# Mutational analysis of a nanobody directed at an Alistipes oxidoreductase

Target, an oxidoreductase sequence from unclassified Alistipes: MKQAVVIGATSGIGRSLALKLVAAGWRVGVVGRREALLRELKERYPTAFSYAAVDIAQPAACLNALSDLVERMGGMHLCVVCAGTGELNPSLDFTLEEPSILTNVRGWTAVVDWAYNYFEGRGGGDLAVVTSIGGLRGSASAPAYNASKAYQINYVEGLCQRSVQSASNVRIMEIRPGLVDTAMAKGSGLFWVMPVDRVANQALNALLKGRRLIVVTRRWLIVGWILRILPQFLYLRL

Starting nanobody (VHH): QVQLQESGGGLVQPGGSLRLSCAASGTLLRSLLMGWYRQAPGKERELVASILIFGFASYAESVEGRFTISRDNVKNTLYLQMNSLKPEDTAMYYCRDIEIGSWGQGTQVTVSS

The two are predicted to dock like this:
């Protein structure tokens, strides 16, 4: 029986992915801040789910809870890091930016390092992280969020390089969503905006195939390409 | 905590028009993707229109050809022009920064038959 841990599992892509992993026969440890939502998952599938209620913005407590969770599960073969937060900040008020930094940078790094070291010490495993197409360029409206996602994209590339250079069996995968409507669980979506369920299905299929990078959906590849090549003087005027 | 604010809702007869506006509690700065949602009584909130920072818009089938989403880059305001309104368009309308997930308070649109 394969075991996975999904961090940021109480809503959005993380929750959908956790449920789909259980449907695919995995045992899943779900991690998030909202214990009631985690308990709901456990009650729905009592033998398939284990949980830890913890905030990744609290790294020491989070790493202790994660280690305990993995021990209770008997191991981990896949770790998916979906946790993240962001806020519009037109006034450049630091109090609106600090949660993104503490969660998306500080806590995120601690969790990703822990998972990499866990897998390296066990002779391999899969580490998947959910980033964002928004990390490709800065944002006037939410600078800390987009910067934190740029941090994650760059950090993951460094971990991929580390894995290759050390000949480790740690496989690292980036799931880079375009924009996902977390208020729309199912349905067809709009051309640029997909429901959570479709995004999670594509992510699951890519995880099971071992793909290193997936941009969801493929039309967001076009947006990503434009963002990477657009000269700064044009980008600043958008 | 930044709050998006919608305006321009109201009561209108079938076939009429309204223009909704969305601003932030400061300046609404441009984001990668903005959208308008609506929620009719007893129904789930649905996305009716979205616009990319590059200006490309997309619409739900139920409103295509009748609604136009636009952005005024000078005023930093997001608009939803609603024409040929039908009773089934009656809902609370919300603007949203889809990248961050921020919502407005909503503005009521009522189309009386």
């Amino acid at each position: 029986m394969k075991q996975a841990v999904v961090i940021g599992a109480t809503s959005g892509i993380g929750r959908s992915l956790a449920l789909k992993l259980v449907a695919a026969g995995w045992r899943v440890g779900v991690v998030g801040r909202r214990e009631a939502l985690l308990r709901e998952l456990k009650e729905r599938y009592p033998t398939a789910f284990s949980y830890a209620a913890v905030d990744i913005a609290q790294p020491a407590a989070c790493l202790n809870a994660l280690s305990d969770l993995v021990e209770r599960m008997g191991g981990m073969h896949l770790c998916v890091v979906c946790a993240g937060t962001g806020e519009l900040n037109p006034s450049l008020d630091f109090t609106l930016e600090e949660p993104s930094i503490l969660t998306n940078v500080r806590g995120w790094t601690a969790v990703v390092d822990w998972a990499y070291n866990y897998f390296e010490g066990r002779g391999g495993g899969d580490l998947a992280v959910v980033t964002s197409i928004g990390g490709l360029r800065g944002s006037a409206s939410a600078p800390a969020y987009n910067a934190s996602k740029a941090y994650q994209i760059n950090y993951v590339e460094g971990l991929c390089q580390r894995s290759v250079q050390s000949a480790s069996n740690v496989r690292i995968m980036e799931i880079r969503p375009g924009l996902v409507d977390t208020a729309m669980a199912k349905g067809s979506g709009l051309f640029w905006v997909m429901p959570v369920d479709r995004v999670a299905n594509q992510a699951l299929n890519a995880l099971l195939k071992g793909r290193r990078l997936i941009v969801v959906t493929r039309r967001w590849l076009i947006v990503g390409w434009i963002l990477r090549i657009l000269p700064q003087f044009l980008y600043l005027r958008l | 905590q930044v709050q998006l604010q919608e305006s321009g809702g109201g009561l209108v007869q079938p076939g009429g028009s309204l223009r909704l506006s969305c601003a932030a509690s400061g300046t609404l700065l441009r984001s990668l993707l903005m959208g308008w949602y609506r929620q009719a009584p007893g129904k789930e909130r649905e996305l009716v229109a979205s616009i990319l920072i590059f200006g490309f818009a997309s619409y739900a089938e139920s409103v295509e050809g009748r609604f136009t989403i636009s952005r005024d880059n000078v005023k930093n305001t997001l608009y939803l022009q609603m024409n040929s309104l039908k009773p089934e368009d009656t809902a609370m309308y919300y603007c949203r920064d889809i990248e961050i997930g921020s919502w407005g308070q909503g503005t009521q649109v009522t189309v009386s038959s």

Residues were numbered sequentially along each chain, without an antibody numbering scheme. The site comprised target loops bearing L88, P90, L179, D181 and W192, together with a helical surface bearing W220, I226 and L227, near the terminal L238. The nanobody met it with all three CDRs and part of its framework.

All structures and changes in binding were computed; none was measured. Each mutant was compared with the parent sequence, meaning the best design up to that point.

## S50Y and I53W

In CDR2, S50 grazed target L190 and V193, while I53 lay against target L238. Through S50Y and I53W, predicted affinity fell. No reliable pose emerged, so crowding by the larger rings remained a conjecture.

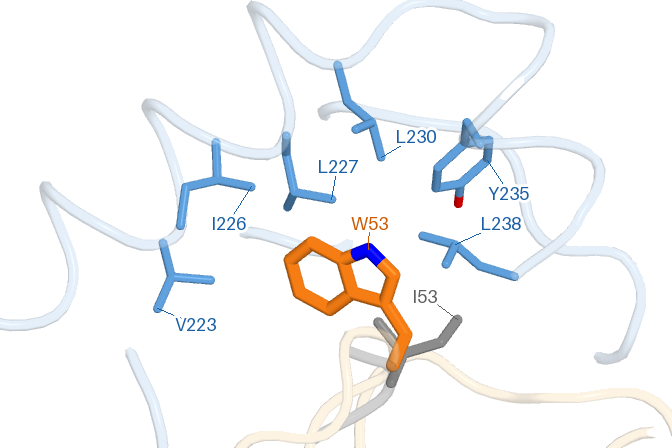
I53W near target L227, Y235 and L238, with the old side chain in gray, the new one in orange and target residues in blue. Only one of the repeated predictions is pictured each time, with dashes for its possible hydrogen bonds; the discussion ignores those that don't recur across predictions.

## L29M and L52Y

L29 in CDR1 contacted target P90 and S141, and L52 in CDR2 rested on target W192 and W220. Due to L29M and L52Y, the predicted interaction was undermined. The complex could not be modelled with confidence, leaving the cause unresolved.

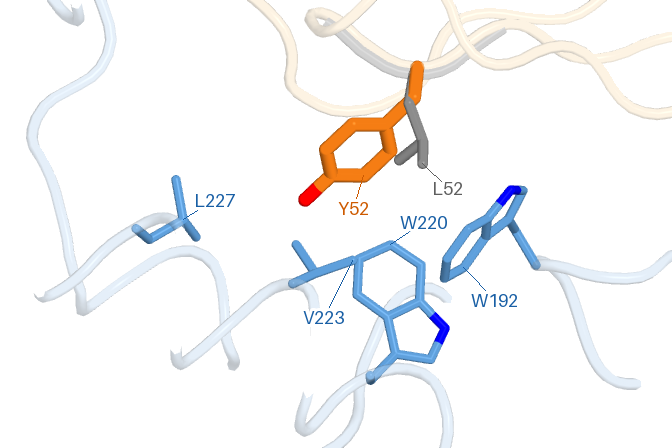
L52Y near target W192 and W220, with the mutant superimposed on the parent's pose.

## G26F and I100L

G26 in CDR1 made no lasting contact, whereas I100 in CDR3 touched target E87, L88, A142 and Y145. The G26F/I100L mutant was predicted to bind more favorably and became the parent sequence. L100 lay against target G86, L88 and Y145, and binder I98 gained target D181 and V193. F26 still lacked a stable partner, so the contacts offered no clear explanation.

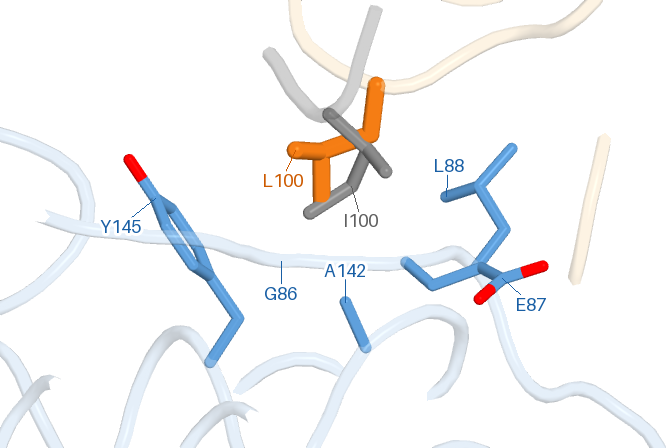
I100L among target G86, E87, L88, A142 and Y145.

## S58D and L100T

S58 in CDR2 brushed target L190, F191 and W192, and L100 sat between target G86, L88 and Y145. With S58D and L100T, predicted affinity fell sharply, and no dependable pose was found. Both mutations increased polarity beside nonpolar groups, so either could have been costly.

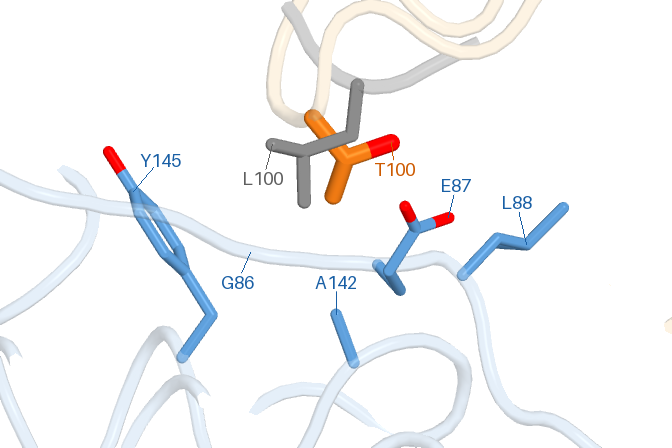
L100T near target G86, L88 and Y145.

## L33P and F56I

L33 in CDR1 contacted target L179, V193 and W220, while F56 in CDR2 only skimmed target W192. L33P and F56I left the predicted interaction essentially undisturbed, and neither was retained. P33 kept only target L179, and I56 settled against target W192. Opposing effects may have cancelled.

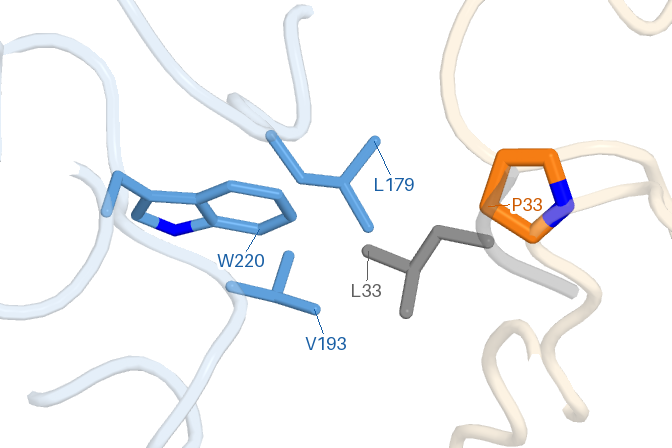
L33P near target L179, V193 and W220.

## I98Q and G101A

In CDR3, I98 touched target D181 and V193, and G101 grazed target L88. The I98Q/G101A mutant was predicted to bind less favorably than the parent sequence. Q98 shifted to target L179, which binder L32 lost, and A101 held no steady contact. An amide may have suited this nonpolar patch poorly, or alanine may have restricted the loop.

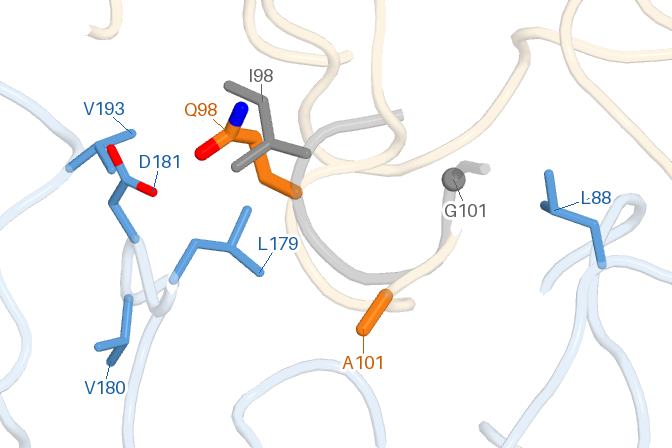
I98Q and G101A with target L88, L179, D181 and V193.

## L33G

The parent's L33 lay against target L179, V193 and W220. Through L33G alone, predicted affinity rose, and the mutation was carried forward. Glycine scarcely reached target L179, but binder F54 gained target V223 and binder F56 packed against target W192. Removing the side chain, or freeing the backbone, probably let CDR2 seat more closely.

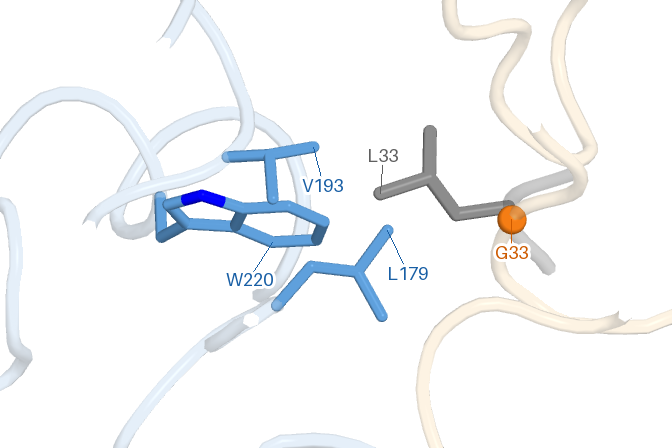
L33G near target L179, V193 and W220.

## R30G and F56W

R30 in CDR1 touched target L238 and hydrogen-bonded to its backbone, while F56 contacted target W192. Due to R30G and F56W, the predicted interaction was reinforced, and both entered the parent sequence. G30 bonded to target L238 backbone to backbone, which required no side chain. W56 spanned target W192, V223 and I226, and binder F26 now reached target L88 and P90. The broader indole plausibly buried more nonpolar surface, although neither mutation was tested alone.

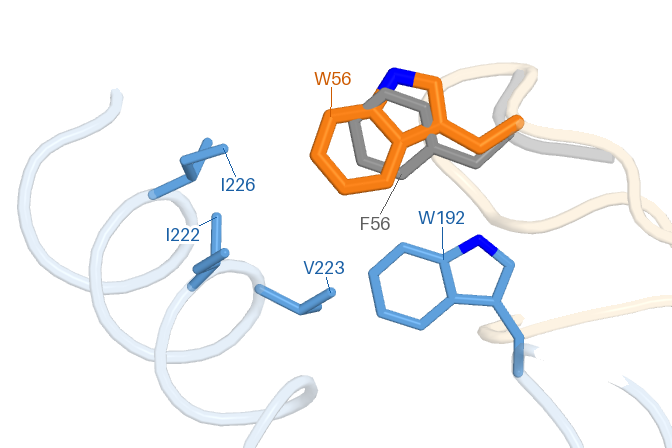
F56W near target W192, I222, V223 and I226.

## L100I

L100, against target G86, L88 and Y145, was reverted to isoleucine. The L100I mutant was computed to bind about as favorably as the parent sequence, which kept leucine. I100 had the same partners, suggesting that either isomer fitted. This hinted that G26F had supplied the earlier gain, although the background had since changed.

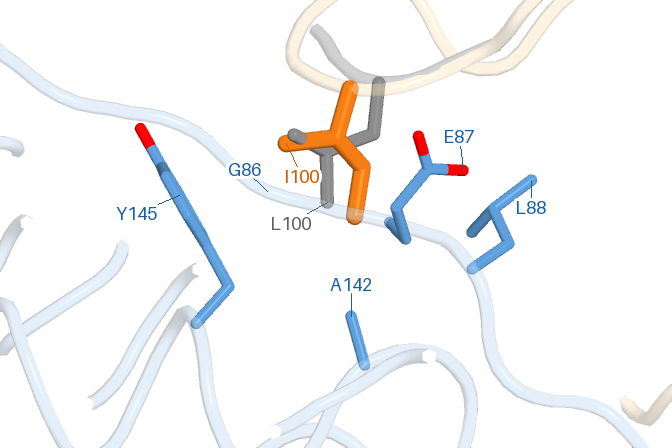
L100I near target G86, L88 and Y145.

## L32H and I98L

L32 in CDR1 contacted target I133 and L179, and I98 now contacted target L179 and V193. Through L32H and I98L, predicted affinity dropped steeply. H32 traded its packing for hydrogen bonds to target S139 and N146, L98 lost target V193, and binder L29 left target R237 and L238. The new polar bonds apparently did not repay the lost packing.

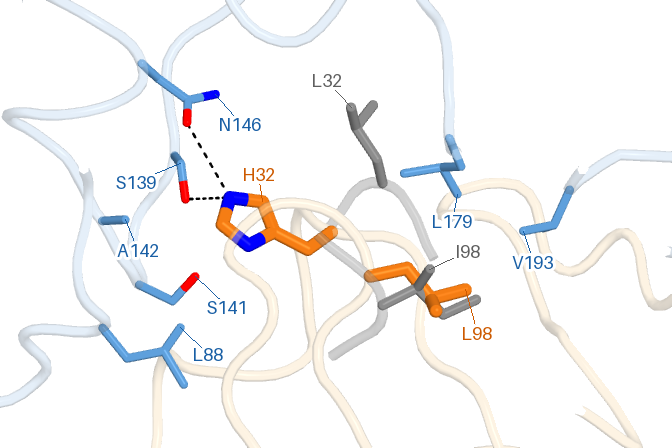
L32H and I98L with target S139, N146, L179 and V193.

## W56Y and D97Y

W56 covered target W192, V223 and I226, and D97 in CDR3 touched target L88. Due to W56Y and D97Y, the predicted interaction was severely undermined. Y56 retained only target W192, as phenylalanine and isoleucine had, while Y97 stayed on target L88. Losing the indole's reach was a likely contributor, but the bulk of Y97 may also have mattered.

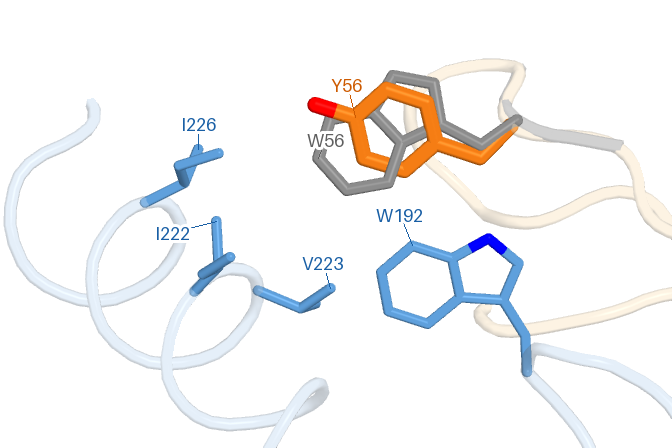
W56Y near target W192, V223 and I226.

## F54Y

F54 in CDR2 nestled among target V223, I226, L227 and L238. The F54Y mutant was predicted to bind far less favorably than the parent sequence. Y54 kept these partners and added a hydrogen bond to the backbone of target L227. Burying a hydroxyl among aliphatic side chains presumably cost more than that bond returned.

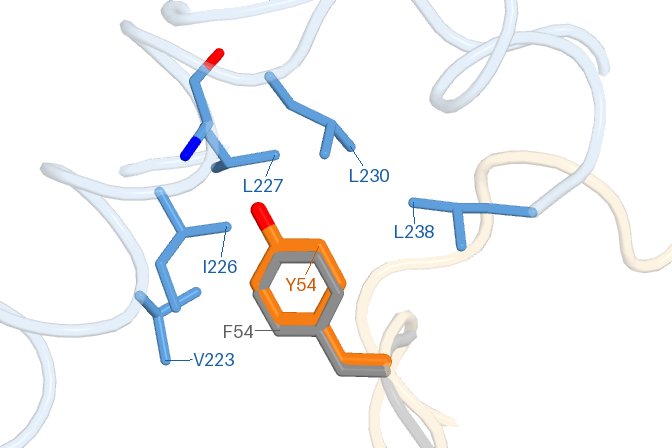
F54Y among target V223, I226, L227, L230 and L238.

## F54L

The same phenylalanine, bordered by target V223, I226, L227 and L238, was changed to leucine. With F54L, predicted affinity held roughly steady, and the parent sequence was kept. L54 touched only target V223 and I226, while binder W56 gained target I222. Nonpolar character thus seemed more important here than aromaticity.

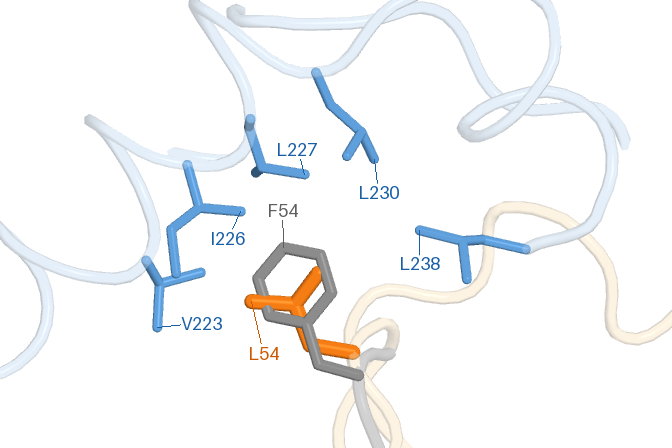
F54L among target V223, I226, L227, L230 and L238.

## F26D and L28Q

In CDR1, F26 now rested on target L88, P90 and S141, and L28 grazed target L238. Due to F26D and L28Q, the predicted interaction was weakened, and both were discarded. D26 hardly met target P90, Q28 moved to target A140, and binder L29 lost target R237 and L238. A carboxylate probably replaced the ring poorly, though L28Q could also have displaced the loop.

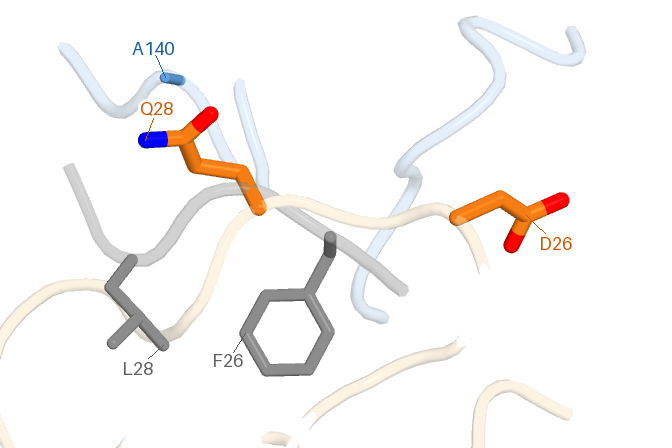
F26D and L28Q near target A140, with the parent superimposed on the mutant's pose.

## The resulting design and the target's preferences

The best design carried G26F, R30G, L33G, F56W and I100L. It was predicted to bind far better than the starting nanobody, with a confidently modelled interface.

Final sequence: QVQLQESGGGLVQPGGSLRLSCAASFTLLGSLGMGWYRQAPGKERELVASILIFGWASYAESVEGRFTISRDNVKNTLYLQMNSLKPEDTAMYYCRDIELGSWGQGTQVTVSS

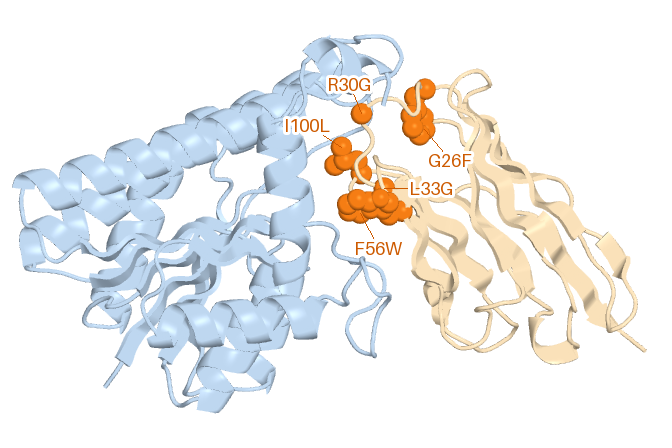
The final complex, with the target in pale blue, the binder in pale orange and side chains differing from the start as orange spheres.

The predictions favored nonpolar packing across the site. Against the target's V223 and I226, they preferred phenylalanine or leucine at binder position 54 and tryptophan at 56, which also reached target W192. Around target L88, they favored phenylalanine at 26 and leucine or isoleucine at 100, while binder L32 and I98 covered target L179. Glycine was preferred to leucine at 33 and sufficed at 30. Hydrogen bonds from binder Y37 to target D181, and from binder E99 to target S132 and Y145, were present but never probed directly.

The clearest mutation to avoid was F54Y. The predictions also disfavored polar replacements at binder positions 26, 32, 58, 98 and 100, and larger rings at 50, 52, 53 and 97, although that evidence came only from double mutants.